Biochemist: The target is large ribosomal subunit protein uL10 from the Parcubacteria group: MAITRQKKEEVVAKAQDIFAKAKTVVFANFKGLTVAEVSELRKTLRAQGVGYSVAKKTLLRRALLGTKIEGTLPALEGEIAIAHGEDELAPARELAVFIKKFSGHLAFVGGIFGGKFVDKAEITSISAIPGMETLRAQFVQLINSPIQRFAVVMSEIAKTKK

The starting binder is a nanobody, numbered sequentially along its chain: QVQLQESGGGLVQPGGSLRLSCIASGRSLFLYLFGWFRQVPGKERTFVSGIPWVVDGTYYVNSVKGRFTISRDRAKNTVYLQMNSLKPEDTAVYYCAAKSITTNKQYWGQGTQVTVSS

Structural biologist: All structures and binding effects here are predicted, not measured.

Biochemist: What happens with Val54 to Ile in the binder's CDR2 and Ile101 to Lys in CDR3?

Structural biologist: Val54 rests against the target's Leu89, Phe113 and Ile129, and Ile101 against its Pro130 and Leu135. The mutant is expected to be a weaker binder, with no reliable pose. Lysine's charge may suit that nonpolar patch poorly. The starting design remains the template for further mutations.

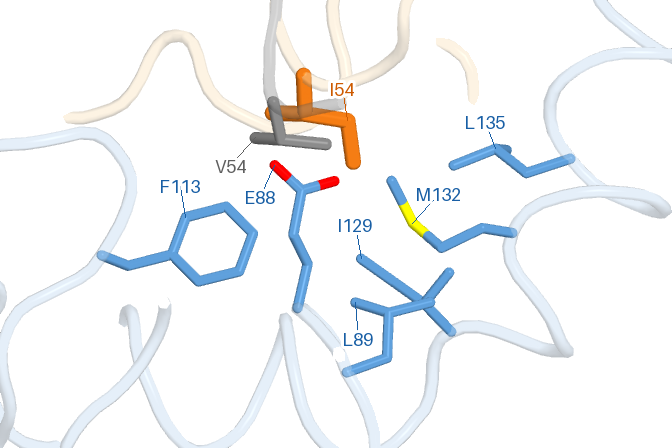
Val54 to Ile near the target's Leu89, Phe113 and Ile129, with the old side chain gray, the new one orange and target residues blue. Dashes in these pictures mark polar contacts in a single prediction; a bond that most other predictions lack is treated as absent in the text.

Biochemist: And Phe30 to Ile and Leu31 to Asn in CDR1, with Gln106 to Thr in CDR3?

Structural biologist: Both CDR1 residues contact the target's Ser125 and Ile129, Phe30 also reaching Glu122 and Ile126; Gln106 grazes its Leu142. Weaker binding is expected, and the placement is uncertain. Asparagine may be too polar beside Ile129.

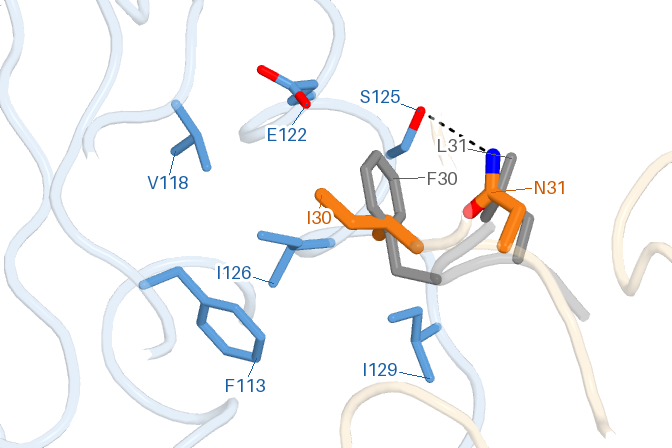
Phe30 to Ile and Leu31 to Asn near the target's Ser125, Ile126 and Ile129.

Biochemist: What about Gly50 to Asp in CDR2, with Ile101 to Pro?

Structural biologist: Gly50 brushes the target's Phe139, and Ile101 meets Pro130 and Leu135. Predicted binding is about unchanged, so the template stays. In a different pose, Asp50 lies against Phe139 and forms a salt bridge with Arg136, while Pro101 contacts Ile129 and Leu135. The bridge may only repay the cost of stripping water from the charges.

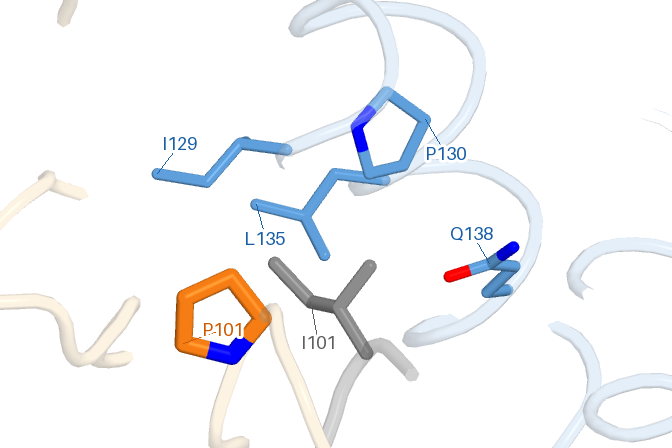
Ile101 to Pro near the target's Ile129, Pro130 and Leu135.

Biochemist: Suppose CDR2 takes Gly50 to His, Ile51 to Trp and Pro52 to Ile?

Structural biologist: Pro52 sits against the target's Phe139, which the other two skim. This is expected to be an equally strong binder, and the template stands. The pose shifts: His50 reaches Met132, Arg136 and Phe139, Ile52 reaches Met132 and Leu135, and Trp51 finds no steady partner. The binder's CDR1 trades contacts too, so gains and losses may cancel.

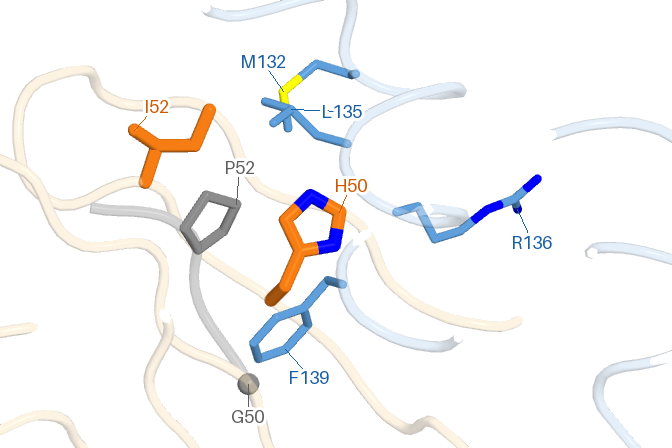
Gly50 to His and Pro52 to Ile near the target's Met132, Leu135, Arg136 and Phe139.

Biochemist: How do Pro52 to Leu and Val55 to Asn fare?

Structural biologist: Pro52 contacts the target's Phe139, and Val55 nestles among its Leu89, Met132 and Leu135. The prediction is a weaker binder without a dependable pose. An amide would probably lack hydrogen-bond partners among those greasy side chains.

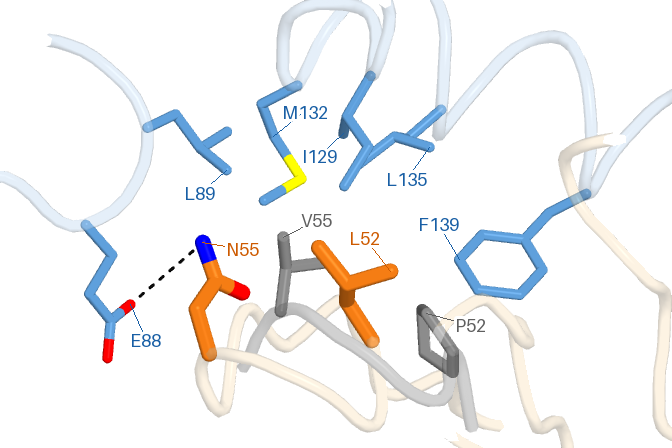
Val55 to Asn and Pro52 to Leu near the target's Leu89, Met132, Leu135 and Phe139.

Biochemist: And Phe30 to Lys, Val54 to Tyr and Asp56 to Val?

Structural biologist: Phe30 covers the target's Glu122, Ser125, Ile126 and Ile129; Val54 meets Leu89, Phe113 and Ile129; Asp56 grazes Met132. Binding is expected to weaken, and no convincing pose emerges. Charge at 30 or bulk at 54 could disturb the nonpolar packing.

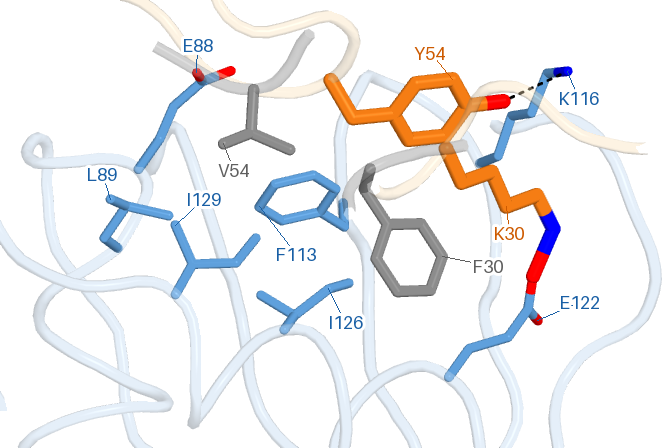
Val54 to Tyr and Phe30 to Lys near the target's Leu89, Phe113, Ile126 and Ile129.

Biochemist: What of Pro52 to Ser and Gly57 to Leu in CDR2, with Ile101 to Val?

Structural biologist: Pro52 leans on the target's Phe139, Gly57 has no steady partner, and Ile101 touches Pro130 and Leu135. The mutant is expected to be a stronger binder and becomes the template. Ser52 only skims Phe139, but Leu57 spreads across Met132, Leu135, Arg136 and Phe139. Val101 keeps isoleucine's partners and adds a backbone hydrogen bond to Gln138, while the binder's Gln106 gains one to the target's Ser145. Covering more hydrophobic surface plausibly helps, though the mutations' shares cannot be separated.

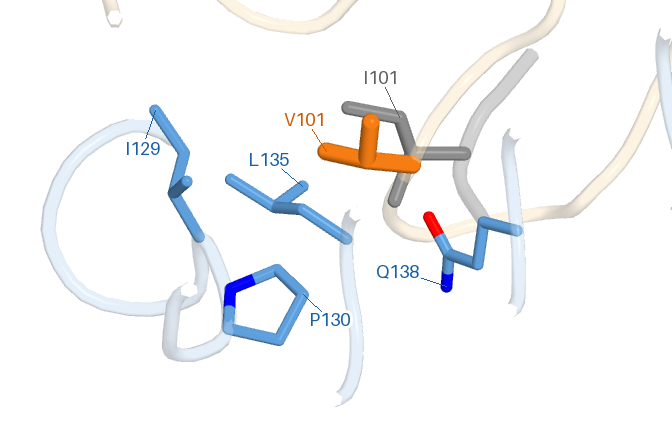
Ile101 to Val near the target's Pro130, Leu135 and Gln138.

Biochemist: On that template, what about Phe34 to Ile in CDR1, with Lys99 to Tyr and Val101 to Phe in CDR3?

Structural biologist: Phe34 brushes the target's Phe139 and Leu142. Lys99 contacts Leu142 and hydrogen-bonds to Gln141, and Val101 fits against Pro130, Leu135 and Gln138. A much weaker binder is expected, with no trustworthy pose. The new rings may crowd CDR3, or replacing Phe34 may unsettle the nanobody's core.

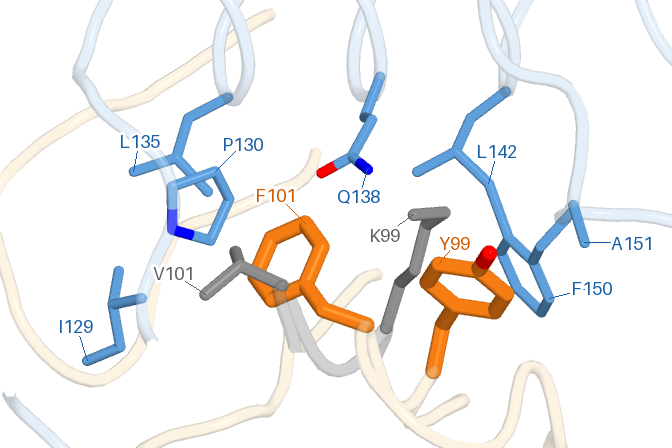
Val101 to Phe and Lys99 to Tyr near the target's Pro130, Leu135, Gln138 and Leu142.

Biochemist: And Phe30 to His with Ile51 to Glu?

Structural biologist: Phe30 lies on the target's Glu122, Ser125 and Ile126, while Ile51 hardly reaches Phe139. Predicted binding falls sharply, and the placement is unresolved. Histidine is more polar than phenylalanine, and glutamate may put charge where nanobodies usually bury a hydrophobic residue.

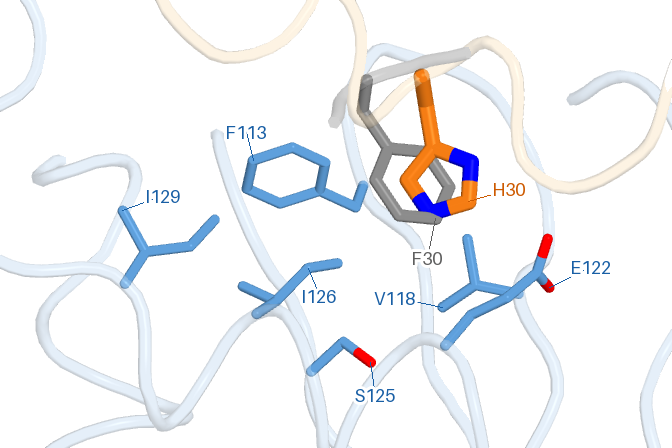
Phe30 to His near the target's Glu122, Ser125 and Ile126.

Biochemist: What comes of Leu33 to Phe in CDR1, with Gln106 to Thr?

Structural biologist: Leu33 contacts the target's Gln138 and Phe139, and Gln106 hydrogen-bonds to its Ser145. This is expected to be a weaker binder. Phe33 adds Leu142, but the pose shifts, Thr106 loses steady contact and the binder's Val101 leaves Pro130. Threonine is probably too short to reach Ser145.

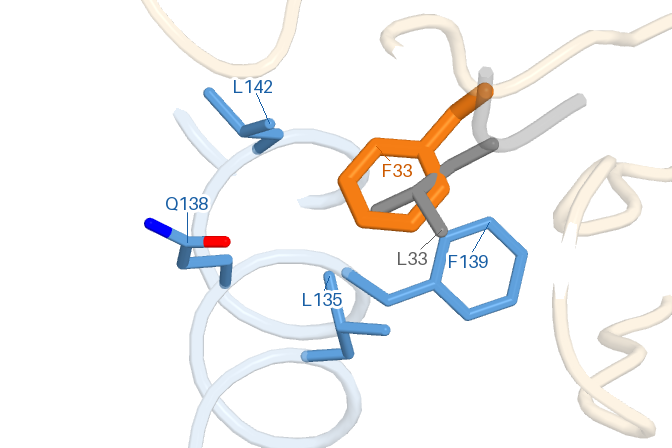
Leu33 to Phe near the target's Gln138, Phe139 and Leu142.

Biochemist: What about Phe30 to Ile and Leu31 to Tyr, with Thr102 to Leu in CDR3?

Structural biologist: Phe30 meets the target's Glu122, Ser125 and Ile126, Leu31 just Ser125, and Thr102 Ala128. The mutant is expected to be a much stronger binder and takes over as template. Ile30 contacts Ser125, Ile126 and Ile129, while Leu102 only grazes Ala128. Tyr31 covers Ser125, Ala128 and Ile129 and hydrogen-bonds to Ser125's backbone, and the binder's Asp56 gains a backbone hydrogen bond to Glu88. Ile30 also appeared in a mutant predicted to be weaker, so tyrosine's mix of packing and hydrogen bonding is a likelier, though unisolated, explanation.

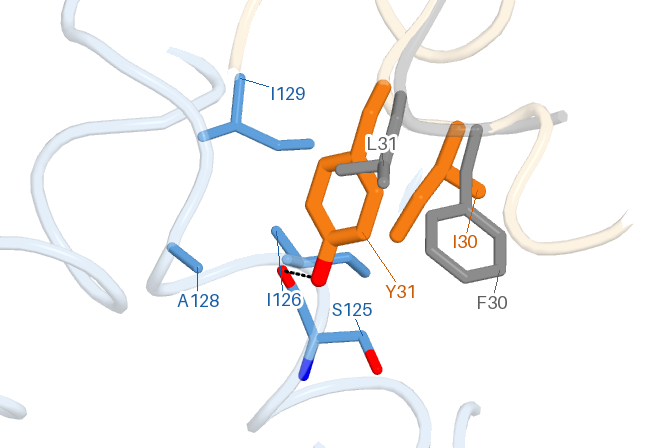
Phe30 to Ile and Leu31 to Tyr near the target's Ser125, Ala128 and Ile129, with the old binder laid onto the new pose.

Biochemist: How about Gly35 to Gln in CDR1, with Ser52 to Leu and Asp56 to Asn?

Structural biologist: Gly35 skims the target's Leu142 and Ser52 its Phe139. Asp56 makes its backbone bond to Glu88 despite their like charges. Far weaker binding is expected. Gln35 still only skims Leu142 and Leu52 reaches Leu135, but Asn56 loses Glu88, and in the shifted pose the binder's Tyr31 loses its hydrogen bond. Added bulk may displace the loops.

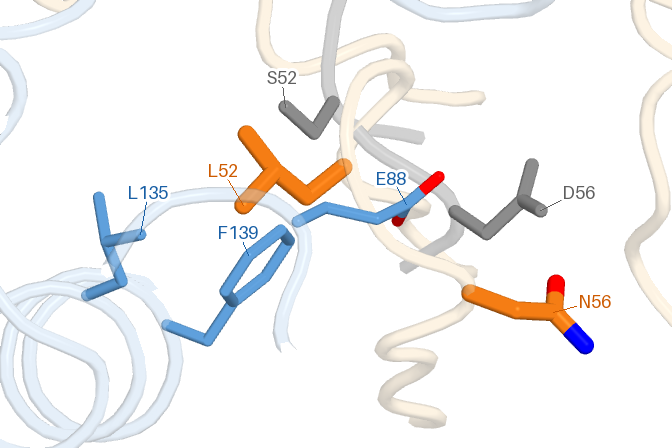
Ser52 to Leu and Asp56 to Asn near the target's Glu88, Leu135 and Phe139.

Biochemist: And Asp56 to Ser with Lys99 to Leu?

Structural biologist: Asp56 bonds through its backbone to the target's similarly charged Glu88; Lys99 hydrogen-bonds to Gln138 and Gln141 and touches Leu142. A stronger binder is expected, making this the template. Ser56 keeps the backbone bond and adds another hydrogen bond to Glu88, presumably without the repulsion. Leu99 packs against lysine's former partners, while the binder's Asn104 now hydrogen-bonds to Gln138. Either mutation could be responsible.

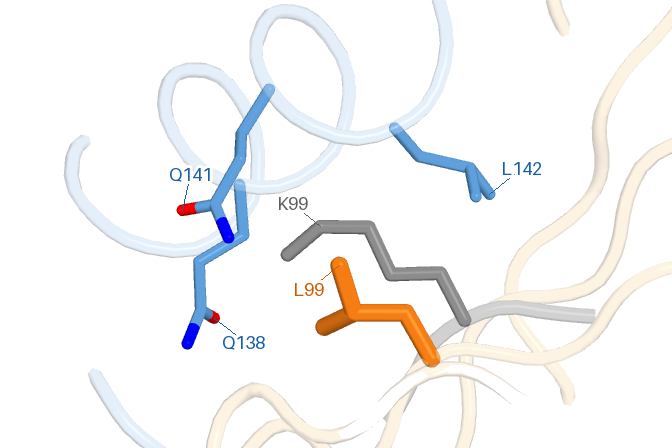
Lys99 to Leu near the target's Gln138, Gln141 and Leu142.

Biochemist: What happens with Tyr31 to Ile and Leu33 to Ile?

Structural biologist: Tyr31 spans the target's Ser125, Ala128 and Ile129, with its hydrogen bond, and Leu33 meets Gln138 and Phe139. The mutant is expected to be a much weaker binder. Ile33 adds Leu142, but Ile31 scarcely reaches Ser125, and the binder's Ser56 loses its backbone bond to Glu88. Isoleucine probably cannot replace tyrosine's reach and hydroxyl.

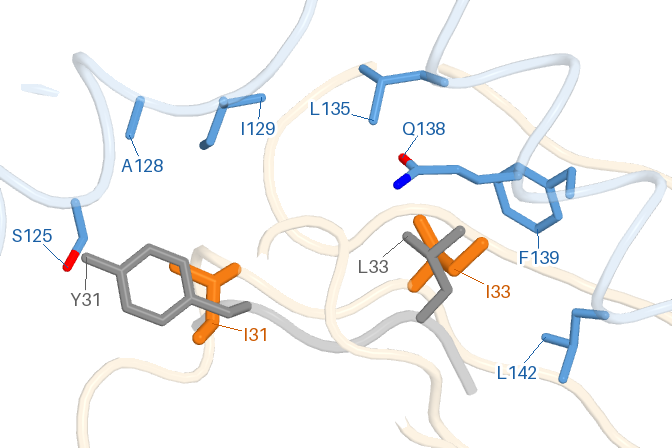
Leu33 to Ile and Tyr31 to Ile near the target's Ser125, Ile129, Gln138 and Phe139.

Biochemist: And Tyr31 to Leu, Gly50 to Ala and Ser56 to Phe?

Structural biologist: Tyr31 and Ser56 hydrogen-bond to the target's Ser125 and Glu88 respectively, and Gly50 brushes Phe139. Expected binding is much weaker. Ala50 packs against Phe139, but Leu31 retains only Ser125 contact and Phe56 has no steady partner. The lost hydrogen bonds likely outweigh the added packing.

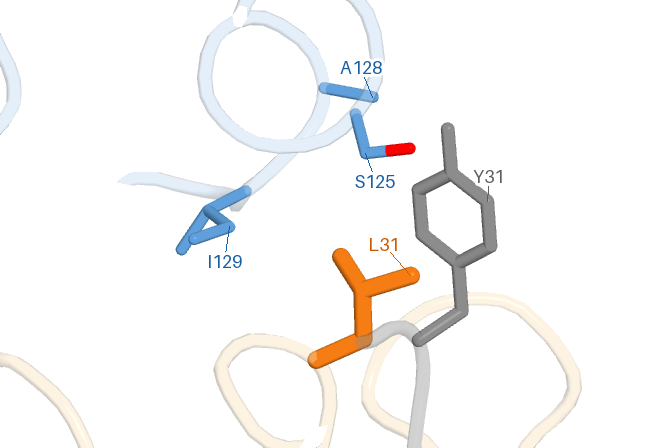
Tyr31 to Leu near the target's Ser125, Ala128 and Ile129.

Biochemist: What of Leu33 to Phe, Phe34 to Ile and Gly50 to Arg?

Structural biologist: Leu33 rests on the target's Gln138 and Phe139, Phe34 grazes Phe139 and Leu142, and Gly50 grazes Phe139. This is expected to be a far weaker binder, with no credible pose. Aspartate and histidine at 50 were tolerated in earlier combinations, but arginine might repel the target's Arg136; the other mutations are equally suspect.

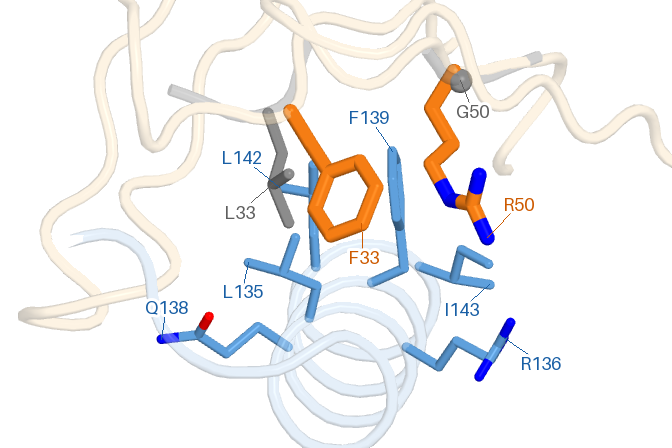
Leu33 to Phe and Gly50 to Arg near the target's Arg136, Gln138 and Phe139, with the mutant laid onto the template's pose.

Biochemist: How about Ile30 to Tyr, with Ser56 to His and Tyr59 to Gln in CDR2?

Structural biologist: Ile30 contacts the target's Ser125 and Ile129, Ser56 bonds to Glu88, and Tyr59 lies against Phe139. A large loss of binding is predicted. The pose shifts, with Tyr30 on Phe113, Val118 and Ile126, His56 without steady contact and Gln59 only brushing Ile143. The binder's Tyr31 loses its hydrogen bond, perhaps pulled away by its larger neighbor.

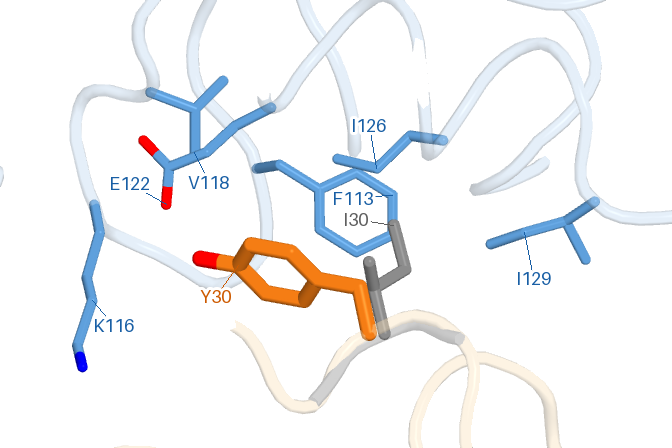
Ile30 to Tyr near the target's Phe113, Val118 and Ile126, with the old binder laid onto the new pose.

Biochemist: And Tyr31 to Asn, Leu99 to His and Gln106 to Ile?

Structural biologist: Tyr31 covers the target's Ser125, Ala128 and Ile129; Leu99 meets Gln138, Gln141 and Leu142; Gln106 touches Leu142 and bonds to Ser145. A much weaker binder is expected. Asn31 merely skims Ser125 and Ile129, while His99 and Ile106 keep only Leu142. The pose shifts, taking the binder's framework residues Phe37 and Arg45 off Pro146. Several supports seem to loosen together.

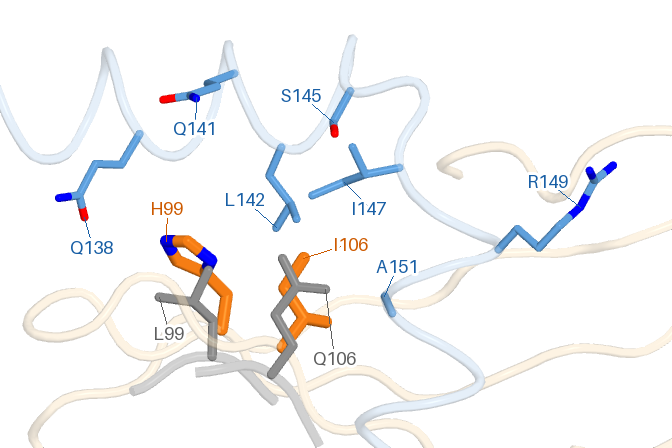
Gln106 to Ile and Leu99 to His near the target's Gln138, Gln141, Leu142 and Ser145.

Biochemist: Which design comes out best overall?

Structural biologist: The current template, carrying Ile30, Tyr31, Ser52, Ser56, Leu57, Leu99, Val101 and Leu102. It has a confidently modelled interface and is expected to be a much stronger binder than the start: QVQLQESGGGLVQPGGSLRLSCIASGRSLIYYLFGWFRQVPGKERTFVSGISWVVSLTYYVNSVKGRFTISRDRAKNTVYLQMNSLKPEDTAVYYCAALSVLTNKQYWGQGTQVTVSS

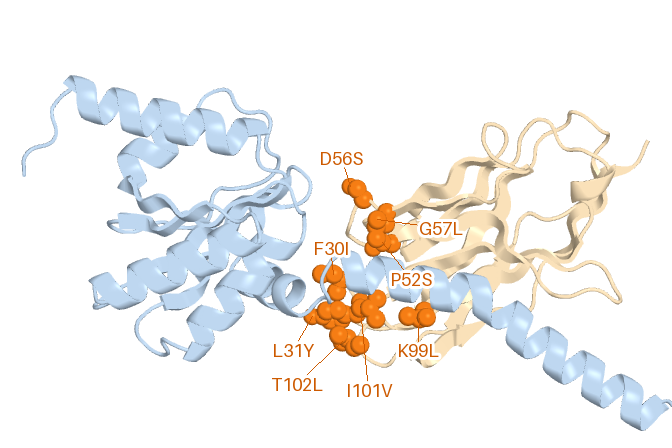
The final complex, target pale blue and binder pale orange, with side chains that differ from the start as orange spheres.

Biochemist: What does this target want from a binder?

Structural biologist: The predictions favor hydrophobic coverage of its helical surface from Ile129 to Pro146, though the mutations always came in groups, so individual preferences are inferences. The binder supplies aliphatic side chains: Ile30 on Ile129, Val55 and Leu57 around Met132, Val101 on Pro130 and Leu135, Leu33 on Phe139 and Leu99 on Leu142. Its Val54 meets Phe113, its Tyr59 adds to Phe139, and its framework Phe37, Phe47 and Trp108 cover the stretch around Ile143 and Pro146.

Around that core, the predictions favor well-placed hydrogen bonds: tyrosine at binder position 31 for the target's Ser125 backbone, a small, neutral serine at 56 for Glu88, and glutamine at 106 for Ser145. They argue against replacing those residues, putting lysine or asparagine on the nonpolar patches, or introducing rings at 33, 54, 56, 99 or 101. An added contact seems worthwhile only when the rest of the interface holds.